The target, a YlxR domain-containing protein from the Terrabacteria group (possibly a single domain of it): MKAKKVPLRQCIGCMEGKPKKELIRIVRTPDGEIKIDRTGKAAGRGAYLCDCMECLNKAQKKKALNRAFQQDIGDEIYGKLYEELKNNG

The starting binder, a nanobody of 119 residues: QLQLVESGGGLVQPGGSLRLSCEASGFTSGIENVYWYRQAPGKQRELVAFILSSGNTYYADSVKGRFTISRDNAKNTVYLQMNSLRPEDTAIYYCVTVAEVNGKTRDYWGKGTPVTVSS

This is the structural model for those sequences.
Amino acid sequence: MKAKKVPLRQCIGCMEGKPKKELIRIVRTPDGEIKIDRTGKAAGRGAYLCDCMECLNKAQKKKALNRAFQQDIGDEIYGKLYEELKNNG
Amino acid sequence: QLQLVESGGGLVQPGGSLRLSCEASGFTSGIENVYWYRQAPGKQRELVAFILSSGNTYYADSVKGRFTISRDNAKNTVYLQMNSLRPEDTAIYYCVTVAEVNGKTRDYWGKGTPVTVSS
Repeated sequence: MKAKKVPLRQCIGCMEGKPKKELIRIVRTPDGEIKIDRTGKAAGRGAYLCDCMECLNKAQKKKALNRAFQQDIGDEIYGKLYEELKNNG
Repeated sequence: QLQLVESGGGLVQPGGSLRLSCEASGFTSGIENVYWYRQAPGKQRELVAFILSSGNTYYADSVKGRFTISRDNAKNTVYLQMNSLRPEDTAIYYCVTVAEVNGKTRDYWGKGTPVTVSS
């Protein structure tokens, strides 16, 4: 049986595995809203990202959120995400 | 060297206008997406607007209808036209871009240009 360990998640921007606590979660809620879930407990499908402009920009350029959420992610959604990044760089 | 230089800030009365410029140099492929952020004393930095390489734009709710972002790719320059200025627009304004250099993606920030809206 494996030893207990800190859960890792892959940042969809840089593709590096990091402890979940070091990432922000982007969630699509059951109502279809896409937002940053700082609690980690919001219902819905989630993707993880480093809390930085570089990784959000990488994810945007390669359309990683489109694939994660199986929908087009428009400029308005990215605007809200950039607004919510903590320390922008 | 890679750098962004903002200019055009200053002191202006409420209701006035300013045009900020962000000139990029040293970026081999030119600049792509450009973001304007601002930070007032004692406040967190906030996104104001951005313009994508495609020309598509986004504005924060607090500035919609008053600010217009545009780009001149021949000059590697992005502009922020700020109209109907209010005291709450007082801040240091930064332009920001993200670029890959030597295989590494980084954000690049200008030094900032101060804007004061006051009687």

The site lay mainly on two helical stretches of the target, Met53 to Lys61 and Asp75 to Glu83, with Asn88 and Gly89 in the tail beyond. The nanobody met it with all three CDR loops and several framework residues. Numbering is sequential along each chain and follows no antibody scheme.

All structures and changes in binding described here were computed, so they are plausible estimates and not experimental findings. Each candidate added a mutation to the best design so far, called the baseline, and was compared with it.

## Candidate 1: Asn33Leu

Asn33Leu, in CDR1, sent computed binding sharply down. The asparagine had only grazed target Asn57 and Gln60, yet with leucine the binder could not be placed reliably. Such faint contacts did not explain so large a loss.

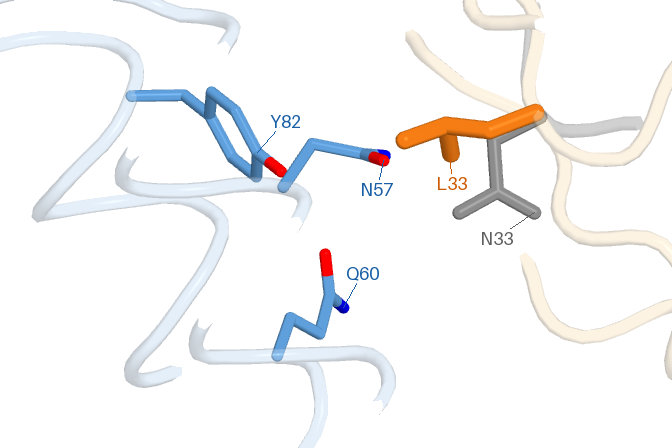
Asn33Leu laid onto the earlier pose, with the old side chain gray, the new one orange and target Asn57, Gln60 and Tyr82 blue. The close-ups each come from a single predicted structure, whose polar contacts are dashed; some don't hold up in repeat predictions, and the text doesn't count them.

## Candidate 2: Thr105Glu

With Thr105Glu in CDR3, the nanobody was predicted to bind far worse. Threonine had rested against target Glu54 and Lys58, whereas the mutant had no dependable binding mode. A longer, negative side chain was probably unwelcome beside Glu54, despite the nearby lysine.

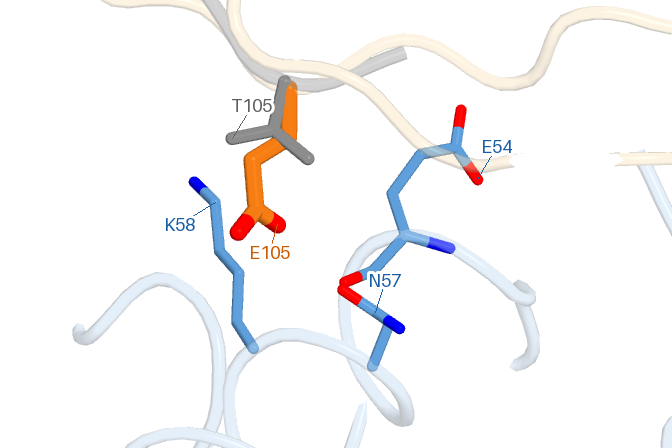
Thr105Glu laid onto the earlier pose, with target Glu54, Asn57 and Lys58.

## Candidate 3: Asn56Gly

Predicted affinity rose with Asn56Gly in CDR2, and this candidate became the baseline. Both residues only brushed target Asp75, but binder Phe50 gained packing against target Tyr78. Glycine allows backbone shapes that other residues disfavor, so it may have helped the loop settle against the helix.

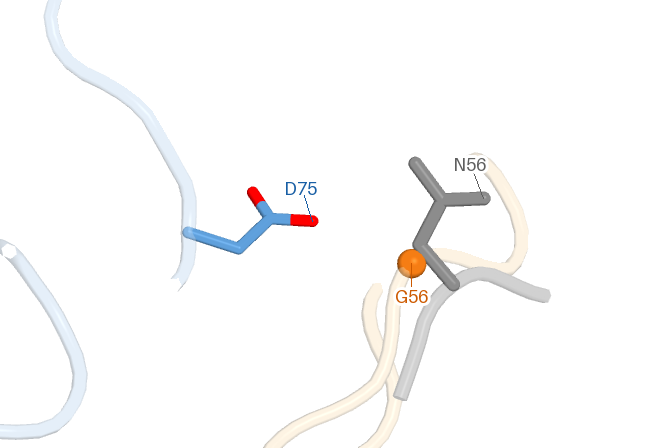
Asn56Gly beside target Asp75.

## Candidate 4: Asp107Ala

Asp107Ala, in CDR3, made the modelled interaction stronger and joined Gly56 in the baseline. Aspartate had touched target Gly89 while holding its negative charge close to target Glu54. Alanine removed that charge, and its backbone formed a hydrogen bond to Glu54. Relief of repulsion was the likely benefit.

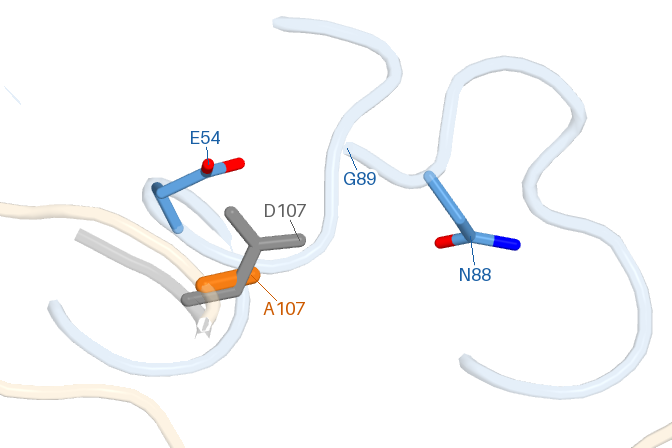
Asp107Ala with target Glu54, Asn88 and Gly89.

## Candidate 5: Tyr58Lys

Predicted affinity fell steeply with Tyr58Lys in CDR2, so tyrosine stayed. It had lain across target Glu76, Gly79 and Glu83 and hydrogen-bonded to Glu83. Lysine kept only the Gly79 contact, and the salt bridge from binder Asp61 to target Lys80 disappeared. A positive charge might seem suited to these glutamates, but it apparently could not replace a broad ring lying over the flat patch that glycine leaves on a helix.

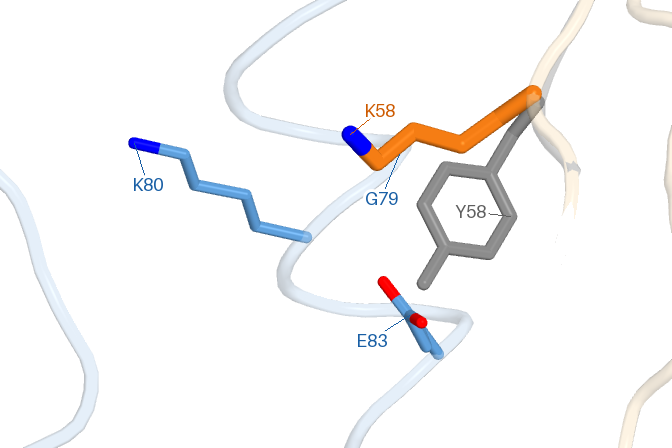
Tyr58Lys with target Gly79, Lys80 and Glu83, the old binder laid onto the new pose.

## Candidate 6: Gly30Asn

Gly30Asn, in CDR1, left computed binding about level and was not kept. Neither residue made a lasting contact with the target, so the added amide presumably had nothing to engage.

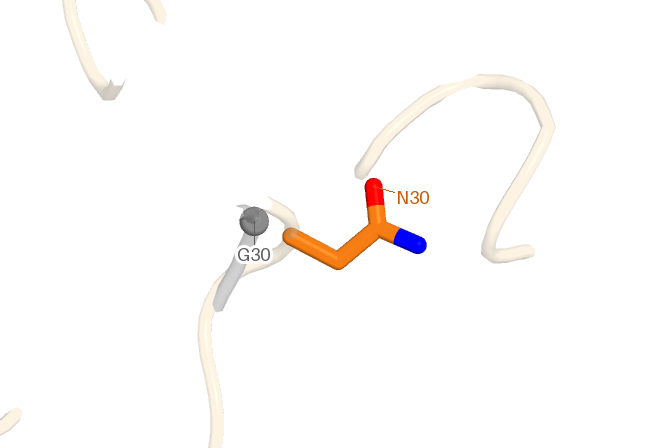
Gly30Asn, with no target residue close enough to be drawn.

## Candidate 7: Tyr35Asn

The CDR1 mutant Tyr35Asn was predicted to bind about as well as the baseline, which stood. Tyrosine had packed against target Met53 and Tyr82 and hydrogen-bonded to Asn57 and Tyr82, while the shorter asparagine scarcely reached Met53 and Tyr82.

The surrounding contacts shifted too. Binder Ala107 and Trp109 now met target Met53, while binder Val96 lost that contact and Phe50 left target Gly79. The new packing may have offset the losses, a reminder that a well-connected residue can still be replaceable.

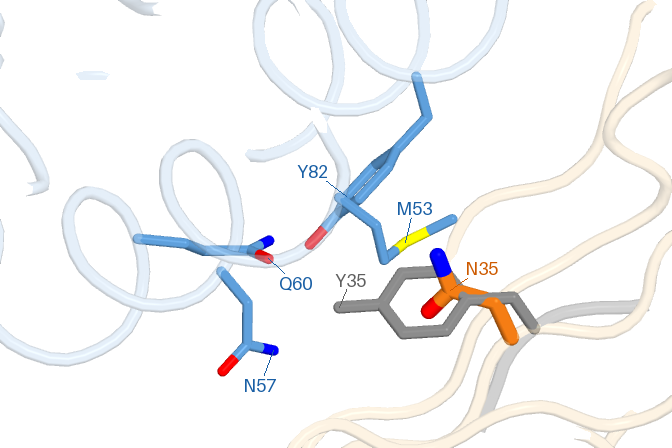
Tyr35Asn with target Met53, Asn57, Gln60 and Tyr82.

## Candidate 8: Val98Ile

Predicted affinity hardly moved with Val98Ile in CDR3, and valine was retained. Both branched, nonpolar side chains sat against target Met53 and Asn57, so the extra carbon seemed to fit without adding anything useful.

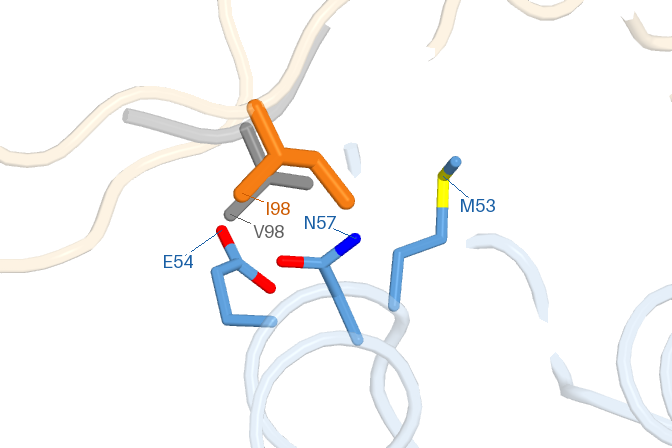
Val98Ile with target Met53, Glu54 and Asn57.

## Candidate 9: Asn33Pro

Asn33Pro left the modelled interaction essentially unchanged and was set aside. The CDR1 asparagine had lightly touched target Asn57, Gln60 and Lys61, and proline skimmed only Asn57. Because proline also lacks the side-chain amide, the earlier result with leucine more plausibly reflected size or shape than lost polarity.

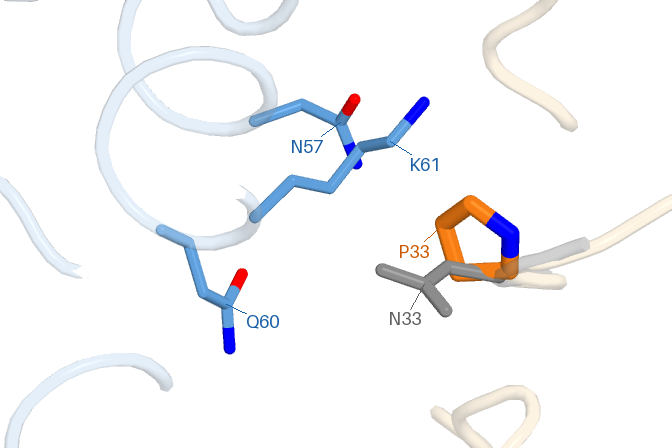
Asn33Pro with target Asn57, Gln60 and Lys61.

## Candidate 10: Ala107Tyr

Computed binding went far down with Ala107Tyr, and alanine stayed. The baseline had a backbone hydrogen bond from this position to target Glu54, but the mutant gave no trustworthy complex. The large ring probably did not fit where CDR3 approached the helix.

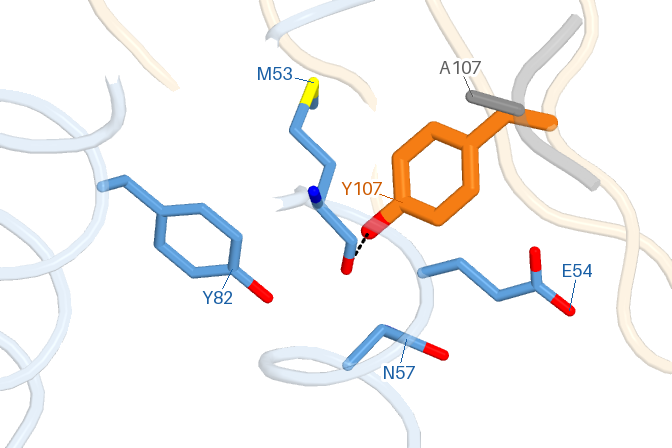
Ala107Tyr with target Met53, Glu54, Asn57 and Tyr82.

## Candidate 11: Arg106Lys

Arg106Lys, in CDR3, made little difference to predicted affinity and was not adopted. Either side chain had only a glancing contact with target Glu54, and the exchange preserved the positive charge.

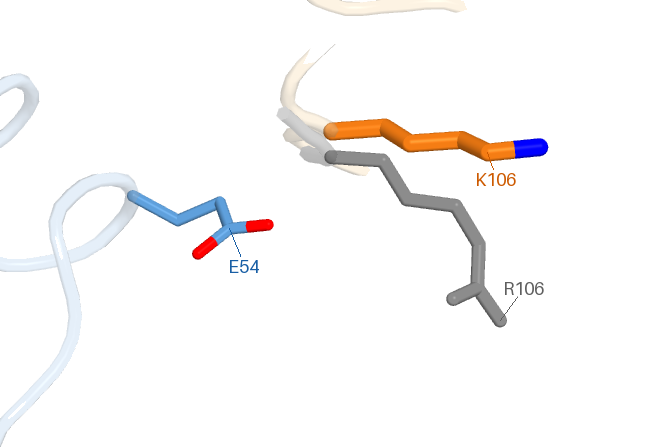
Arg106Lys beside target Glu54.

## Candidate 12: Glu100Asp

With Glu100Asp in CDR3, computed binding held steady, as did the baseline. Neither acidic residue engaged the target consistently. Elsewhere, binder Tyr37 picked up packing against target Asn88, with no evident benefit.

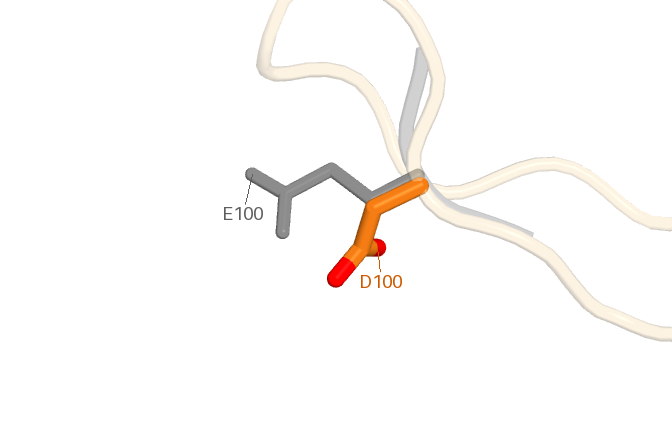
Glu100Asp, with no target residue near enough to show.

## Candidate 13: Tyr58Phe

The modelled interaction was about as strong with Tyr58Phe as without it, so the baseline kept tyrosine. Phenylalanine still covered target Glu76, Gly79 and Glu83, though it lacked the hydrogen bond to Glu83. Together with the lysine result, this suggested that the ring mattered and the hydroxyl was dispensable.

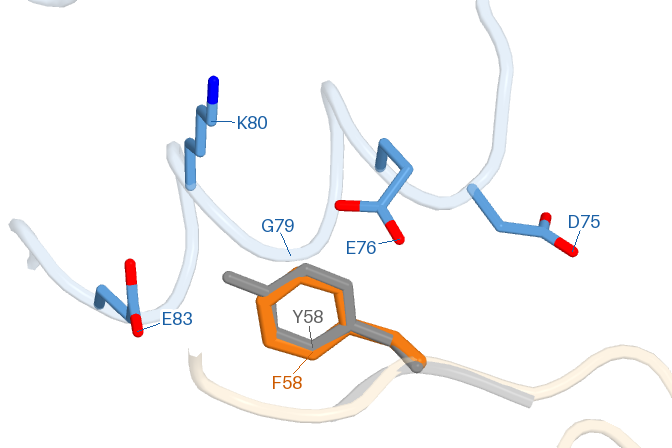
Tyr58Phe with target Asp75, Glu76, Gly79, Lys80 and Glu83.

## Candidate 14: Ala107Pro

Ala107Pro produced no clear change in predicted affinity and was not carried forward. Proline traded the backbone hydrogen bond to target Glu54 for packing against target Gly89, and binder Thr105 also lost contact with Glu54. Proline has no backbone NH to donate, so that bond appeared to be optional when the residue was compact and uncharged.

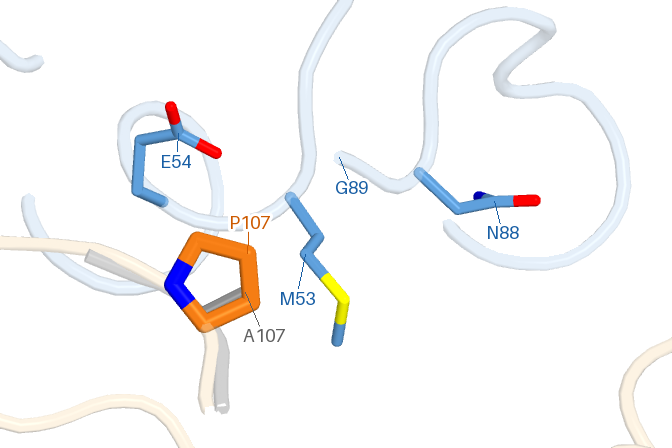
Ala107Pro with target Met53, Glu54, Asn88 and Gly89.

## Candidate 15: Leu52Thr

Computed binding went up with Leu52Thr in CDR2, which entered the baseline alongside Gly56 and Ala107. Threonine, like leucine, made only marginal contact with target Gln60 and Asp75, but binder Asn33 now hydrogen-bonded to Gln60. The smaller, polar residue may have suited this polar edge of the site and left room for that bond.

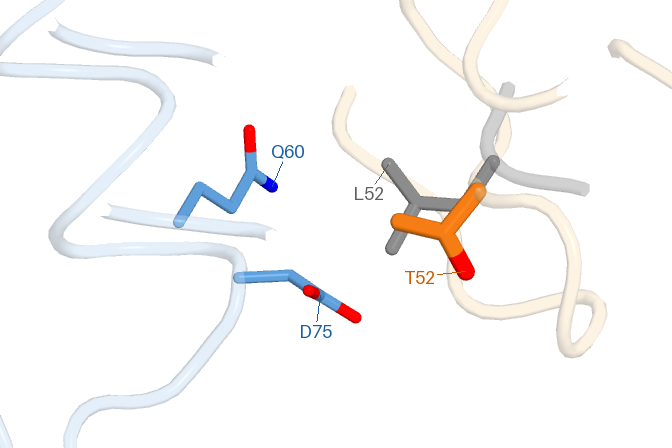
Leu52Thr with target Gln60 and Asp75.

## Candidate 16: Val98Leu

The Val98Leu candidate was predicted to bind much like the baseline and did not replace it. Leucine kept valine's packing against target Met53, Glu54 and Asn57, while binder Ala107 lost its backbone hydrogen bond to Glu54. As with isoleucine, a little more bulk seemed tolerable but unhelpful.

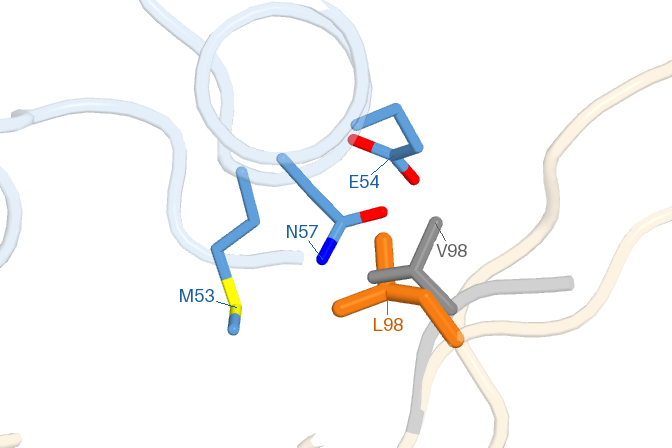
Val98Leu with target Met53, Glu54 and Asn57.

## Candidate 17: Ala107Pro

Ala107Pro, now made with Thr52 present, again left predicted affinity about the same and was not kept. In this baseline alanine packed against target Met53 and Glu54 and made its backbone hydrogen bond to Glu54. Proline instead leaned on Glu54 and Gly89 without that bond, and binder Thr105 again lost touch with Glu54. The position seemed to accept either compact residue.

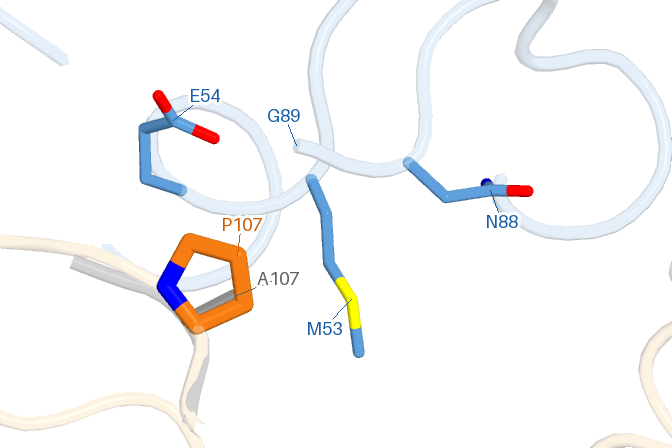
Ala107Pro near target Met53, Glu54, Asn88 and Gly89.

## The resulting design

The best design was candidate 15, which carried Leu52Thr, Asn56Gly and Asp107Ala. It was predicted to bind far better than the starting nanobody, and its interface was modelled with confidence.

Its sequence: QLQLVESGGGLVQPGGSLRLSCEASGFTSGIENVYWYRQAPGKQRELVAFITSSGGTYYADSVKGRFTISRDNAKNTVYLQMNSLRPEDTAIYYCVTVAEVNGKTRAYWGKGTPVTVSS

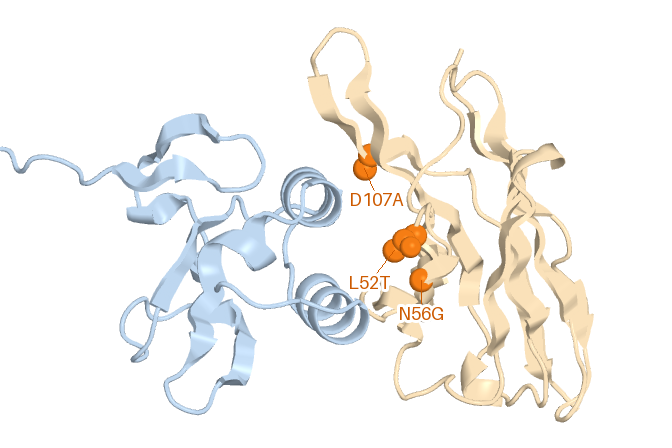
The whole final complex, with the target pale blue, the binder pale orange and the side chains that differ from the start as orange spheres.

## What the target wanted from a binder

Along the target helix from Asp75 to Glu83, the predictions favored aromatic packing. Binder position 58 accepted tyrosine or phenylalanine over target Gly79, with binder Leu47 and Phe50 covering the same helix. On the other helix, target Met53 met binder Tyr35, Tyr37, Val96, Val98 and Ala107. Valine, isoleucine and leucine served equally at 98, and Tyr35 could give way to asparagine. Salt bridges joined binder Glu32, Asp61 and Lys64 to target Lys61, Lys80 and Glu76 respectively, although no mutation tested them directly.

Near target Glu54, the predictions favored a compact, uncharged residue at binder position 107 and threonine over glutamate at 105. In CDR2 they favored the smaller Thr52 and Gly56, which seemed to act through other residues' contacts. The binder features to avoid were negative charge at 105 or 107, a bulky ring at 107, leucine at 33 and lysine in place of the ring at 58.